The target is a B3 domain-containing protein from Quillaja saponaria.

Target sequence (residues written without a prefix): MSTKIIIFKKKLSYADVKHKLHLPSRPQKKYLPQIAERCNYVDFDVQYGDEQNKHTFRLKLRYGISDPYKRAVISRGWRQVARDKGFREGDELIFYKVEGDCVNFKFEVLRKMMFFGQEIWGTCLGA

Starting antibody Fv (heavy chain H:, light chain L:, each numbered sequentially): VH: QVQLVQSGGEVKKPGASVKVSCKASGYNYFSLIISWVRQAPGQGLEWMGWIYLYSGLTNYEQKFQGRVTMTTDTSTGTAYMELRSLTSDDTAVYYCARISVRVRGDDVYYRIDVWGQGTTVTVSS VL: DIQLTQSPDSLAVSLGERATINCKSSQSFVLSSQKKYYLAWYQQKPGQPPKLLIYWASTLYSGVPDRFSGSGSGTDFTLTISSLQAEDVAVYYCQQASSLQFTFGGGTKVDIK

In silico complex, binder last:
Amino acid sequence: MSTKIIIFKKKLSYADVKHKLHLPSRPQKKYLPQIAERCNYVDFDVQYGDEQNKHTFRLKLRYGISDPYKRAVISRGWRQVARDKGFREGDELIFYKVEGDCVNFKFEVLRKMMFFGQEIWGTCLGA
Amino acid sequence: QVQLVQSGGEVKKPGASVKVSCKASGYNYFSLIISWVRQAPGQGLEWMGWIYLYSGLTNYEQKFQGRVTMTTDTSTGTAYMELRSLTSDDTAVYYCARISVRVRGDDVYYRIDVWGQGTTVTVSS
Amino acid sequence: DIQLTQSPDSLAVSLGERATINCKSSQSFVLSSQKKYYLAWYQQKPGQPPKLLIYWASTLYSGVPDRFSGSGSGTDFTLTISSLQAEDVAVYYCQQASSLQFTFGGGTKVDIK
């Protein structure tokens, strides 16, 4: 049975949508892409929801004395995906992984919307 | 990819109730809506209602109001449909299916796109 | 409630010939911002769950052969199989999701003549 591990969730800010995805203050750090000694970044593959194609993002640390992930950002490819998918300030991003034979990192962006008079979260697919 | 796996078939007596489970995998809980649809032998498809897995919000077809209860267990990703006061007319295959809800710009798009394998419920004296 | 009436109830078509299935709604439905009809077509083979073929009246679902097509607007919708294959023997259902009460058509059984 595959286990889903939510690494972090966040409400997207304007800066997230237009520039770089800023990590929230409390990610499950042990499940993040690991960065080699003497490096401050790592490139990693990610899938959007249940789409088959992969995107390559960069996790880059900002130097902090006690917690190198405190000001970390995700860049390289992120901005293009955010533009192509039409992400907006206020959307909810969920970054996760599924333990199993073939899937590592995934993310999904949800927008609050009305579904027959009730508020639900729908998956963002494009602008 | 999303997969829906339902509980096994059941034989019930009139007046009893049945609870069918539908476990979803390969999905995000926050965007999952499960629709329940049944099909009596030799008959067409009959929509029963849906449940939004994240919040437990439900919408039941009028015919089933008062007899059906749909619930969720978000810790396991499982939706449940319970039908009470069974009669022989409730003999059917019961399907769960995902309502896919997508957003592009300000526009909302939804459809039923993934179906469970079905659960046969037989009501006989 | 929006009711859907399918015709014919059953249809026998020679292999390689065109099959045409109609679905008529009791009232017009359209999503105003996109002018889309939330009407879908499903295929159901014996002993199997339904399978999505067409959504938004005319959009082909991923992996569905292009001999299937959907058309229509207002209250009148059509599913067409341009060249019937043996594996297309099934019951076909239309379905609307434009209102709180989702509804299915009664089904059309397609057989080989």

All structures and binding effects here are computed predictions, not experimental measurements.

## Mutant 1

How do H:F30H, H:R102D and H:D106R look for binding? Unremarkable, with predicted binding about unchanged.

Histidine at H:30 stays against I94 and adds L110, while aspartate at H:102 keeps L125 and adds T123. Reversing the charge at H:106 breaks the salt bridge to R88, so that bridge may be dispensable, or the gains may offset it. The starting design remains the template for further changes.

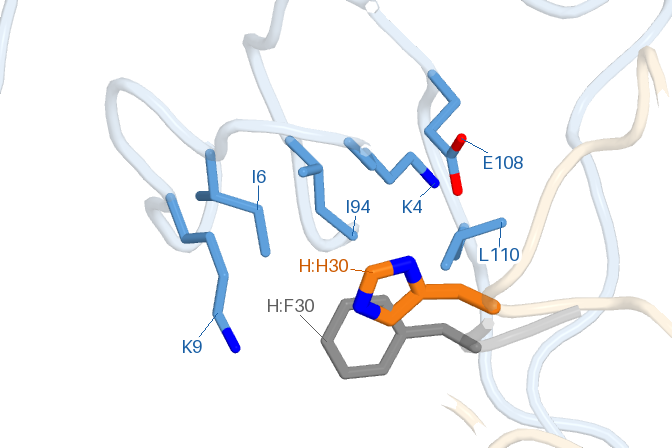
H:F30H near I94 and L110, with the old side chain gray, the new one orange and target residues blue. The close-ups each come from a single predicted structure, whose polar contacts are dashed; the text counts only contacts that most of the models share.

## Mutant 2

What do H:F30W, H:Y52K and H:V103D do to affinity? They lower predicted affinity sharply.

In the template, H:F30 touches I94, H:Y52 lies against I120 and hydrogen-bonds to the W121 backbone, and H:V103 nestles among R111, M113 and G122. Burying charges at the latter two sites is plausibly costly, but the mutant cannot be placed reliably enough to tell. The template stands.

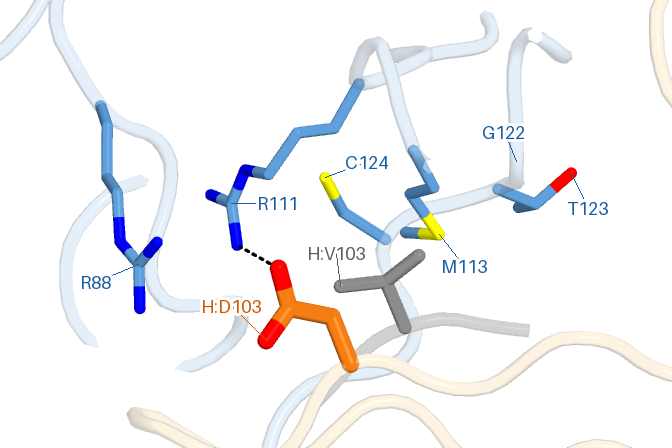
H:V103D beside R111, M113 and G122.

## Mutant 3

Suppose H:R102Y, H:V103A and L:T59K were present. Would the antibody become a poorer binder? No, it is predicted to be a better one.

In CDR-H3, tyrosine at H:102 spans T123 and L125, where arginine reached only L125; a flat ring probably suits this uncharged surface. Alanine at H:103 gives up packing against R111 and G122 but keeps M113 and the backbone hydrogen bonds to T123 and L125. Nearby, H:I99 gains F115. Neither residue at L:59 engages the target steadily, so the heavy-chain pair is the likelier cause. This mutant becomes the template.

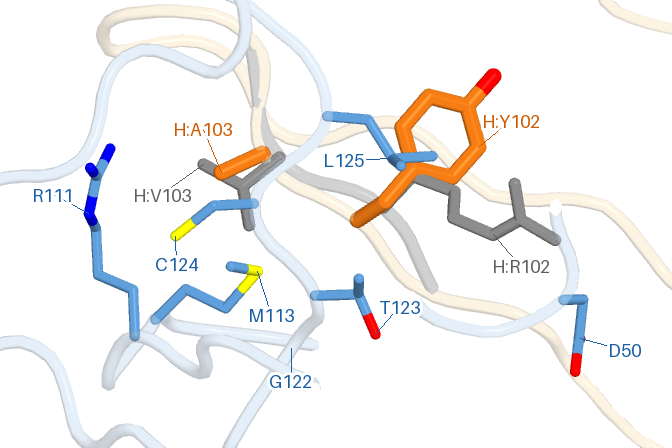
H:V103A and H:R102Y with M113, T123 and L125.

## Mutant 4

What is the effect of H:S31N, H:A103P and L:F102Y? Unfavourable: modelled binding suffers.

Proline at H:103 touches R111, M113 and C124 but loses alanine's backbone bonds to T123 and L125. It has no amide hydrogen to offer that strand, a likely reason for the decline. Asparagine at H:31 adds a hydrogen bond to T123, and L:102 still meets F116. None of these changes is kept.

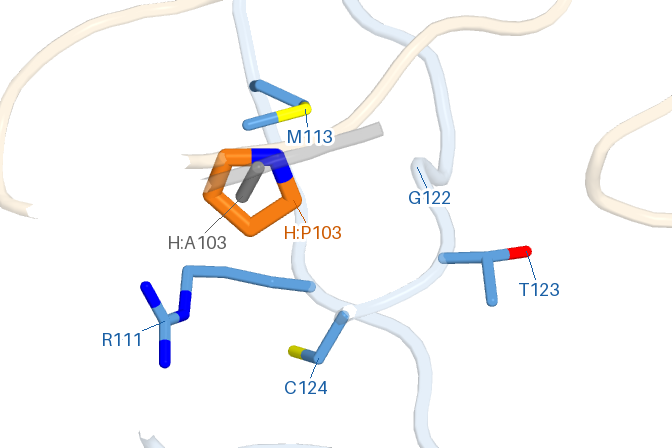
H:A103P among R111, M113, T123 and C124.

## Mutant 5

H:Y52F, H:A103D and H:D106S: keep or toss? Toss; predicted binding worsens greatly.

No dependable complex emerges, so any explanation rests on chemistry. Phenylalanine lacks the hydroxyl that H:Y52 offers the W121 backbone, serine cannot form a salt bridge with R88, and aspartate puts a charge beside nonpolar M113. Both mutants carrying H:D103 fare badly, although both also alter H:52.

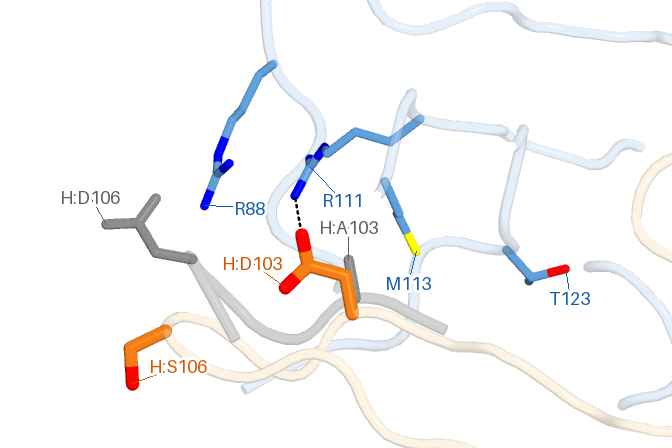
H:A103D and H:D106S with R88, R111 and M113.

## Mutant 6

How do H:N59W, H:S100R and H:R104I look for binding? Promising: computed binding improves.

Tryptophan at H:59 in CDR-H2 rests on F116, which asparagine only grazed. Arginine at H:100 forms a salt bridge with D50, where serine had no steady partner. Isoleucine at H:104 keeps G126 and adds hydrophobic contact with L125.

CDR-H1 also settles differently: H:N28 trades packing against E108 for V98 and a backbone hydrogen bond to Y96, and H:Y29 meets D50. The credit cannot be divided among the changes, and all three enter the template.

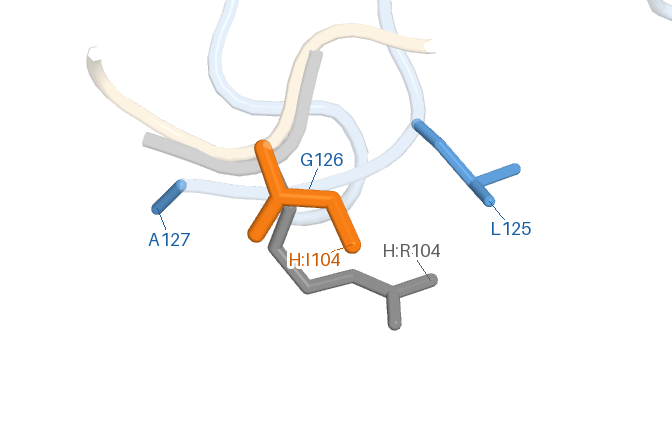
H:R104I alongside L125, G126 and A127.

## Mutant 7

What do H:N28S, H:R98H and H:A103K do to affinity? They are predicted to lower it.

Serine at H:28 loses V98 but bonds to the G49 backbone, and histidine at H:98 gives up a faint contact with D50. Lysine at H:103 preserves the backbone bonds and adds M113, yet places a positive charge against R111. Repulsion there may contribute. The template is unchanged.

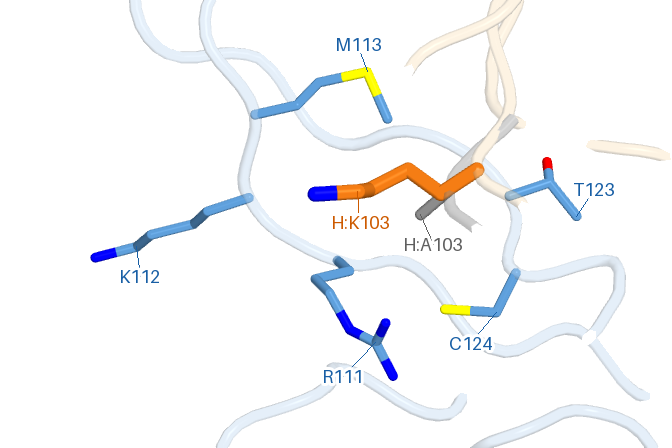
H:A103K near R111, K112 and M113.

## Mutant 8

With H:I33V, H:R100I and H:Y102H, would this be a poorer binder? Yes, a much poorer one in the prediction.

The shorter valine at H:33 only skims F115, and isoleucine at H:100 forfeits the D50 salt bridge. Histidine at H:102 still covers T123 and L125, so the other two changes are the more visible suspects. CDR-H1 also loses its contacts with Y96, V98 and D50. The template stays.

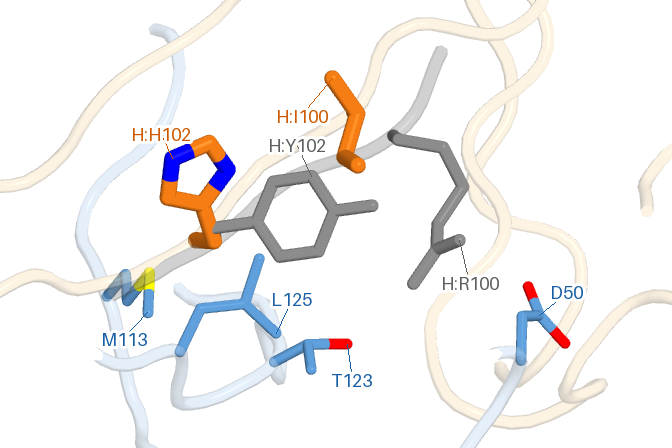
H:Y102H and H:R100I with D50, T123 and L125.

## Mutant 9

How would you characterise H:A103F, H:I104S and H:D106E? Strongly unfavourable: predicted binding suffers badly.

Phenylalanine at H:103 reaches beyond alanine's R111 to L110, M113 and G122 through C124. However, the antibody shifts on the target, and CDR-H1 lets go of Y96, V98 and D50. The ring may act as a wedge, gaining local contacts at the expense of overall fit. Serine at H:104 also loses G126, while glutamate at H:106 retains the R88 bridge. The mutant is dropped.

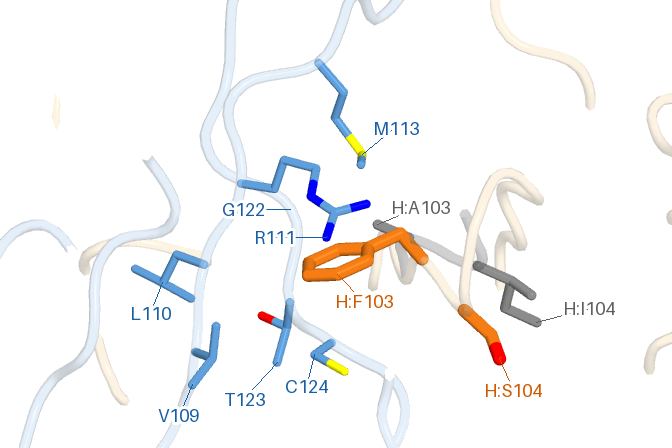
H:A103F and H:I104S with L110, R111, M113 and T123.

## Mutant 10

H:Y29F, H:R100L and L:L100D: keep or toss? Toss; binding is expected to worsen.

Without its hydroxyl, H:29 leaves G49 and D50 and merely brushes K4. Leucine at H:100 cannot replace arginine's salt bridge, so D50 loses both partners, which suggests that it favours polar company. L:100 is peripheral before and after.

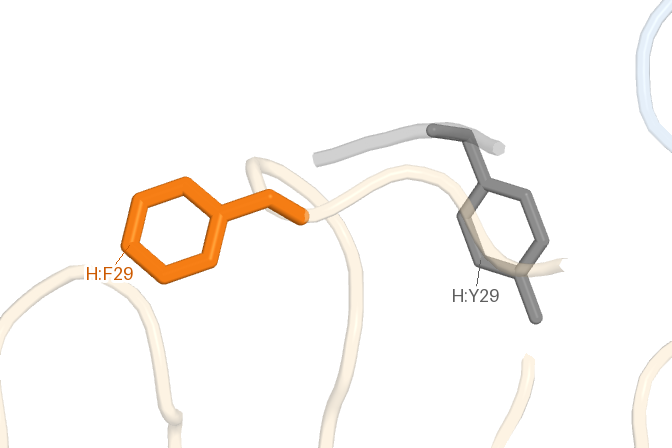
H:Y29F, with the old binder laid onto the new pose and no target residue close enough to draw.

## Mutant 11

How do H:S31N, H:Y102V and L:S98M look for binding? Very poor; modelled binding deteriorates steeply.

Asparagine at H:31 bonds to E108 and T123 but lacks serine's bond to the W121 backbone. Valine at H:102 keeps L125 and loses T123, and methionine at L:98 loses a glancing contact with F116. CDR-H1 again releases Y96, V98 and D50. These losses may add up, though none clearly explains so large a fall. The template holds.

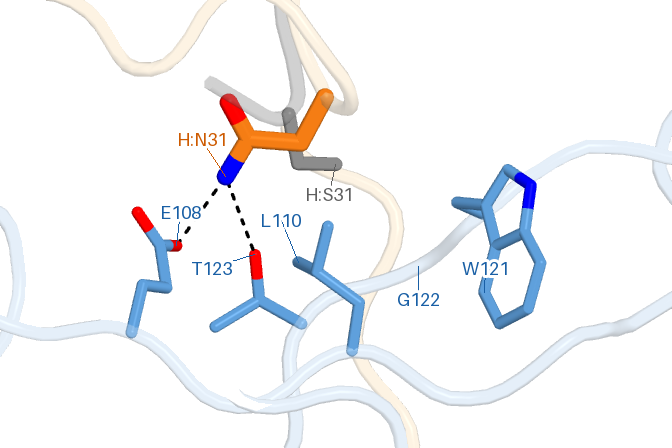
H:S31N near E108, L110, W121 and T123.

## Mutant 12

What do H:Y27L, H:Y102W and L:S99G do to affinity? They lower computed affinity greatly.

H:27 retains its backbone bond to K4. Tryptophan at H:102 touches L125 but misses T123, suggesting that an aromatic ring alone is not enough. Glycine at L:99 loses the backbone bond to F116, perhaps by loosening CDR-L3, and the same CDR-H1 contacts disappear. Nothing is carried forward.

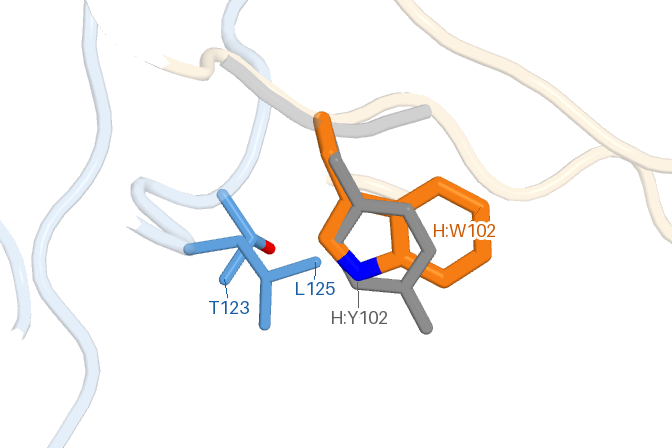
H:Y102W beside T123 and L125.

## Mutant 13

Suppose H:Y27F, H:W59Y and H:Y102T were present. Would binding be poorer? Yes, according to the prediction.

H:27 loses its backbone bond to K4, and threonine at H:102 reaches L125 without T123. Tyrosine at H:59 still lies against F116. CDR-H1 slips from Y96, V98 and D50 here too; since such different changes share that loss, it may be a symptom of poorer fit as much as a cause. The template is retained.

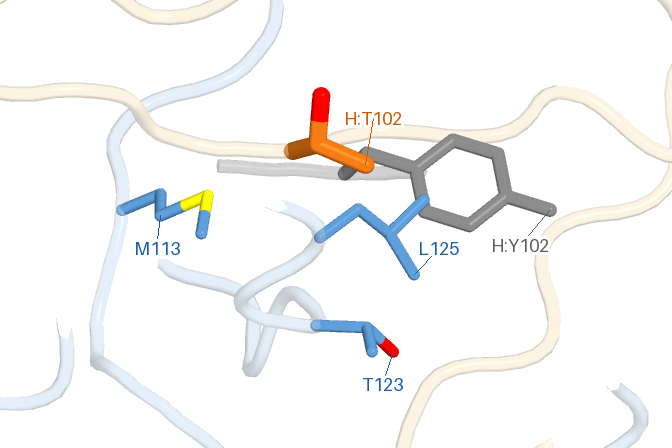
H:Y102T with M113, T123 and L125.

## Mutant 14

What is the effect of H:L57K, H:A103L and H:Y110K? Highly unfavourable: predicted binding falls a long way.

The lysines keep their predecessors' neighbours, Q118 for H:57 and F115 for H:110, though a charged chain is probably a poor substitute for a ring against F115. Leucine at H:103 keeps the backbone bonds and adds M113, while CDR-H1 loses Y96, V98 and D50. The contacts only partly explain the drop, and the mutant is set aside.

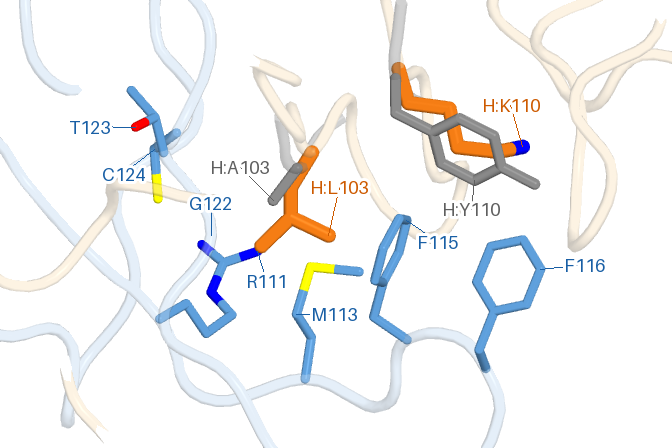
H:A103L and H:Y110K with R111, M113 and F115.

## What the target wants

The best design is mutant 6, which carries H:N59W, H:S100R, H:R102Y, H:V103A, H:R104I and L:T59K and is predicted to bind far better than the start.

Final sequence: VH: QVQLVQSGGEVKKPGASVKVSCKASGYNYFSLIISWVRQAPGQGLEWMGWIYLYSGLTWYEQKFQGRVTMTTDTSTGTAYMELRSLTSDDTAVYYCARIRVYAIGDDVYYRIDVWGQGTTVTVSS VL: DIQLTQSPDSLAVSLGERATINCKSSQSFVLSSQKKYYLAWYQQKPGQPPKLLIYWASKLYSGVPDRFSGSGSGTDFTLTISSLQAEDVAVYYCQQASSLQFTFGGGTKVDIK

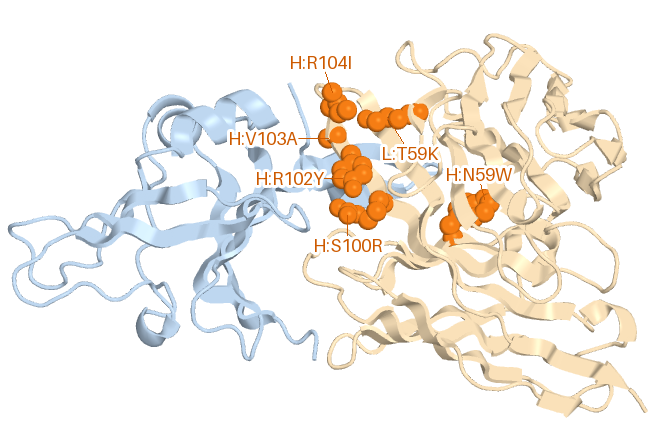
The whole final complex, with the target pale blue, the binder pale orange and side chains that differ from the start as orange spheres.

The predictions favour a CDR-H3 whose backbone pairs with the target's tail, from T123 to A127, through H:V101, H:A103 and H:G105. Along it they prefer tyrosine at H:102, a small nonpolar residue at H:103 and a hydrophobic one at H:104. Arginine at H:100 complements D50, and H:D106 complements R88, though that bridge seems less essential.

Around F115 and F116, the favoured surface is hydrophobic and largely aromatic: H:I33, H:W50, H:W59, H:Y110 and L:F102. H:F30 covers I6 and I94, the hydroxyls of H:S31 and H:Y52 bond to the W121 backbone, and H:N28 and H:Y29 engage Y96, V98 and D50.

The predictions disfavour proline, charge or bulk at H:103, aliphatic replacements for H:R100, and lysine in place of interface tyrosines. Each of these preferences is inferred from changes made in groups.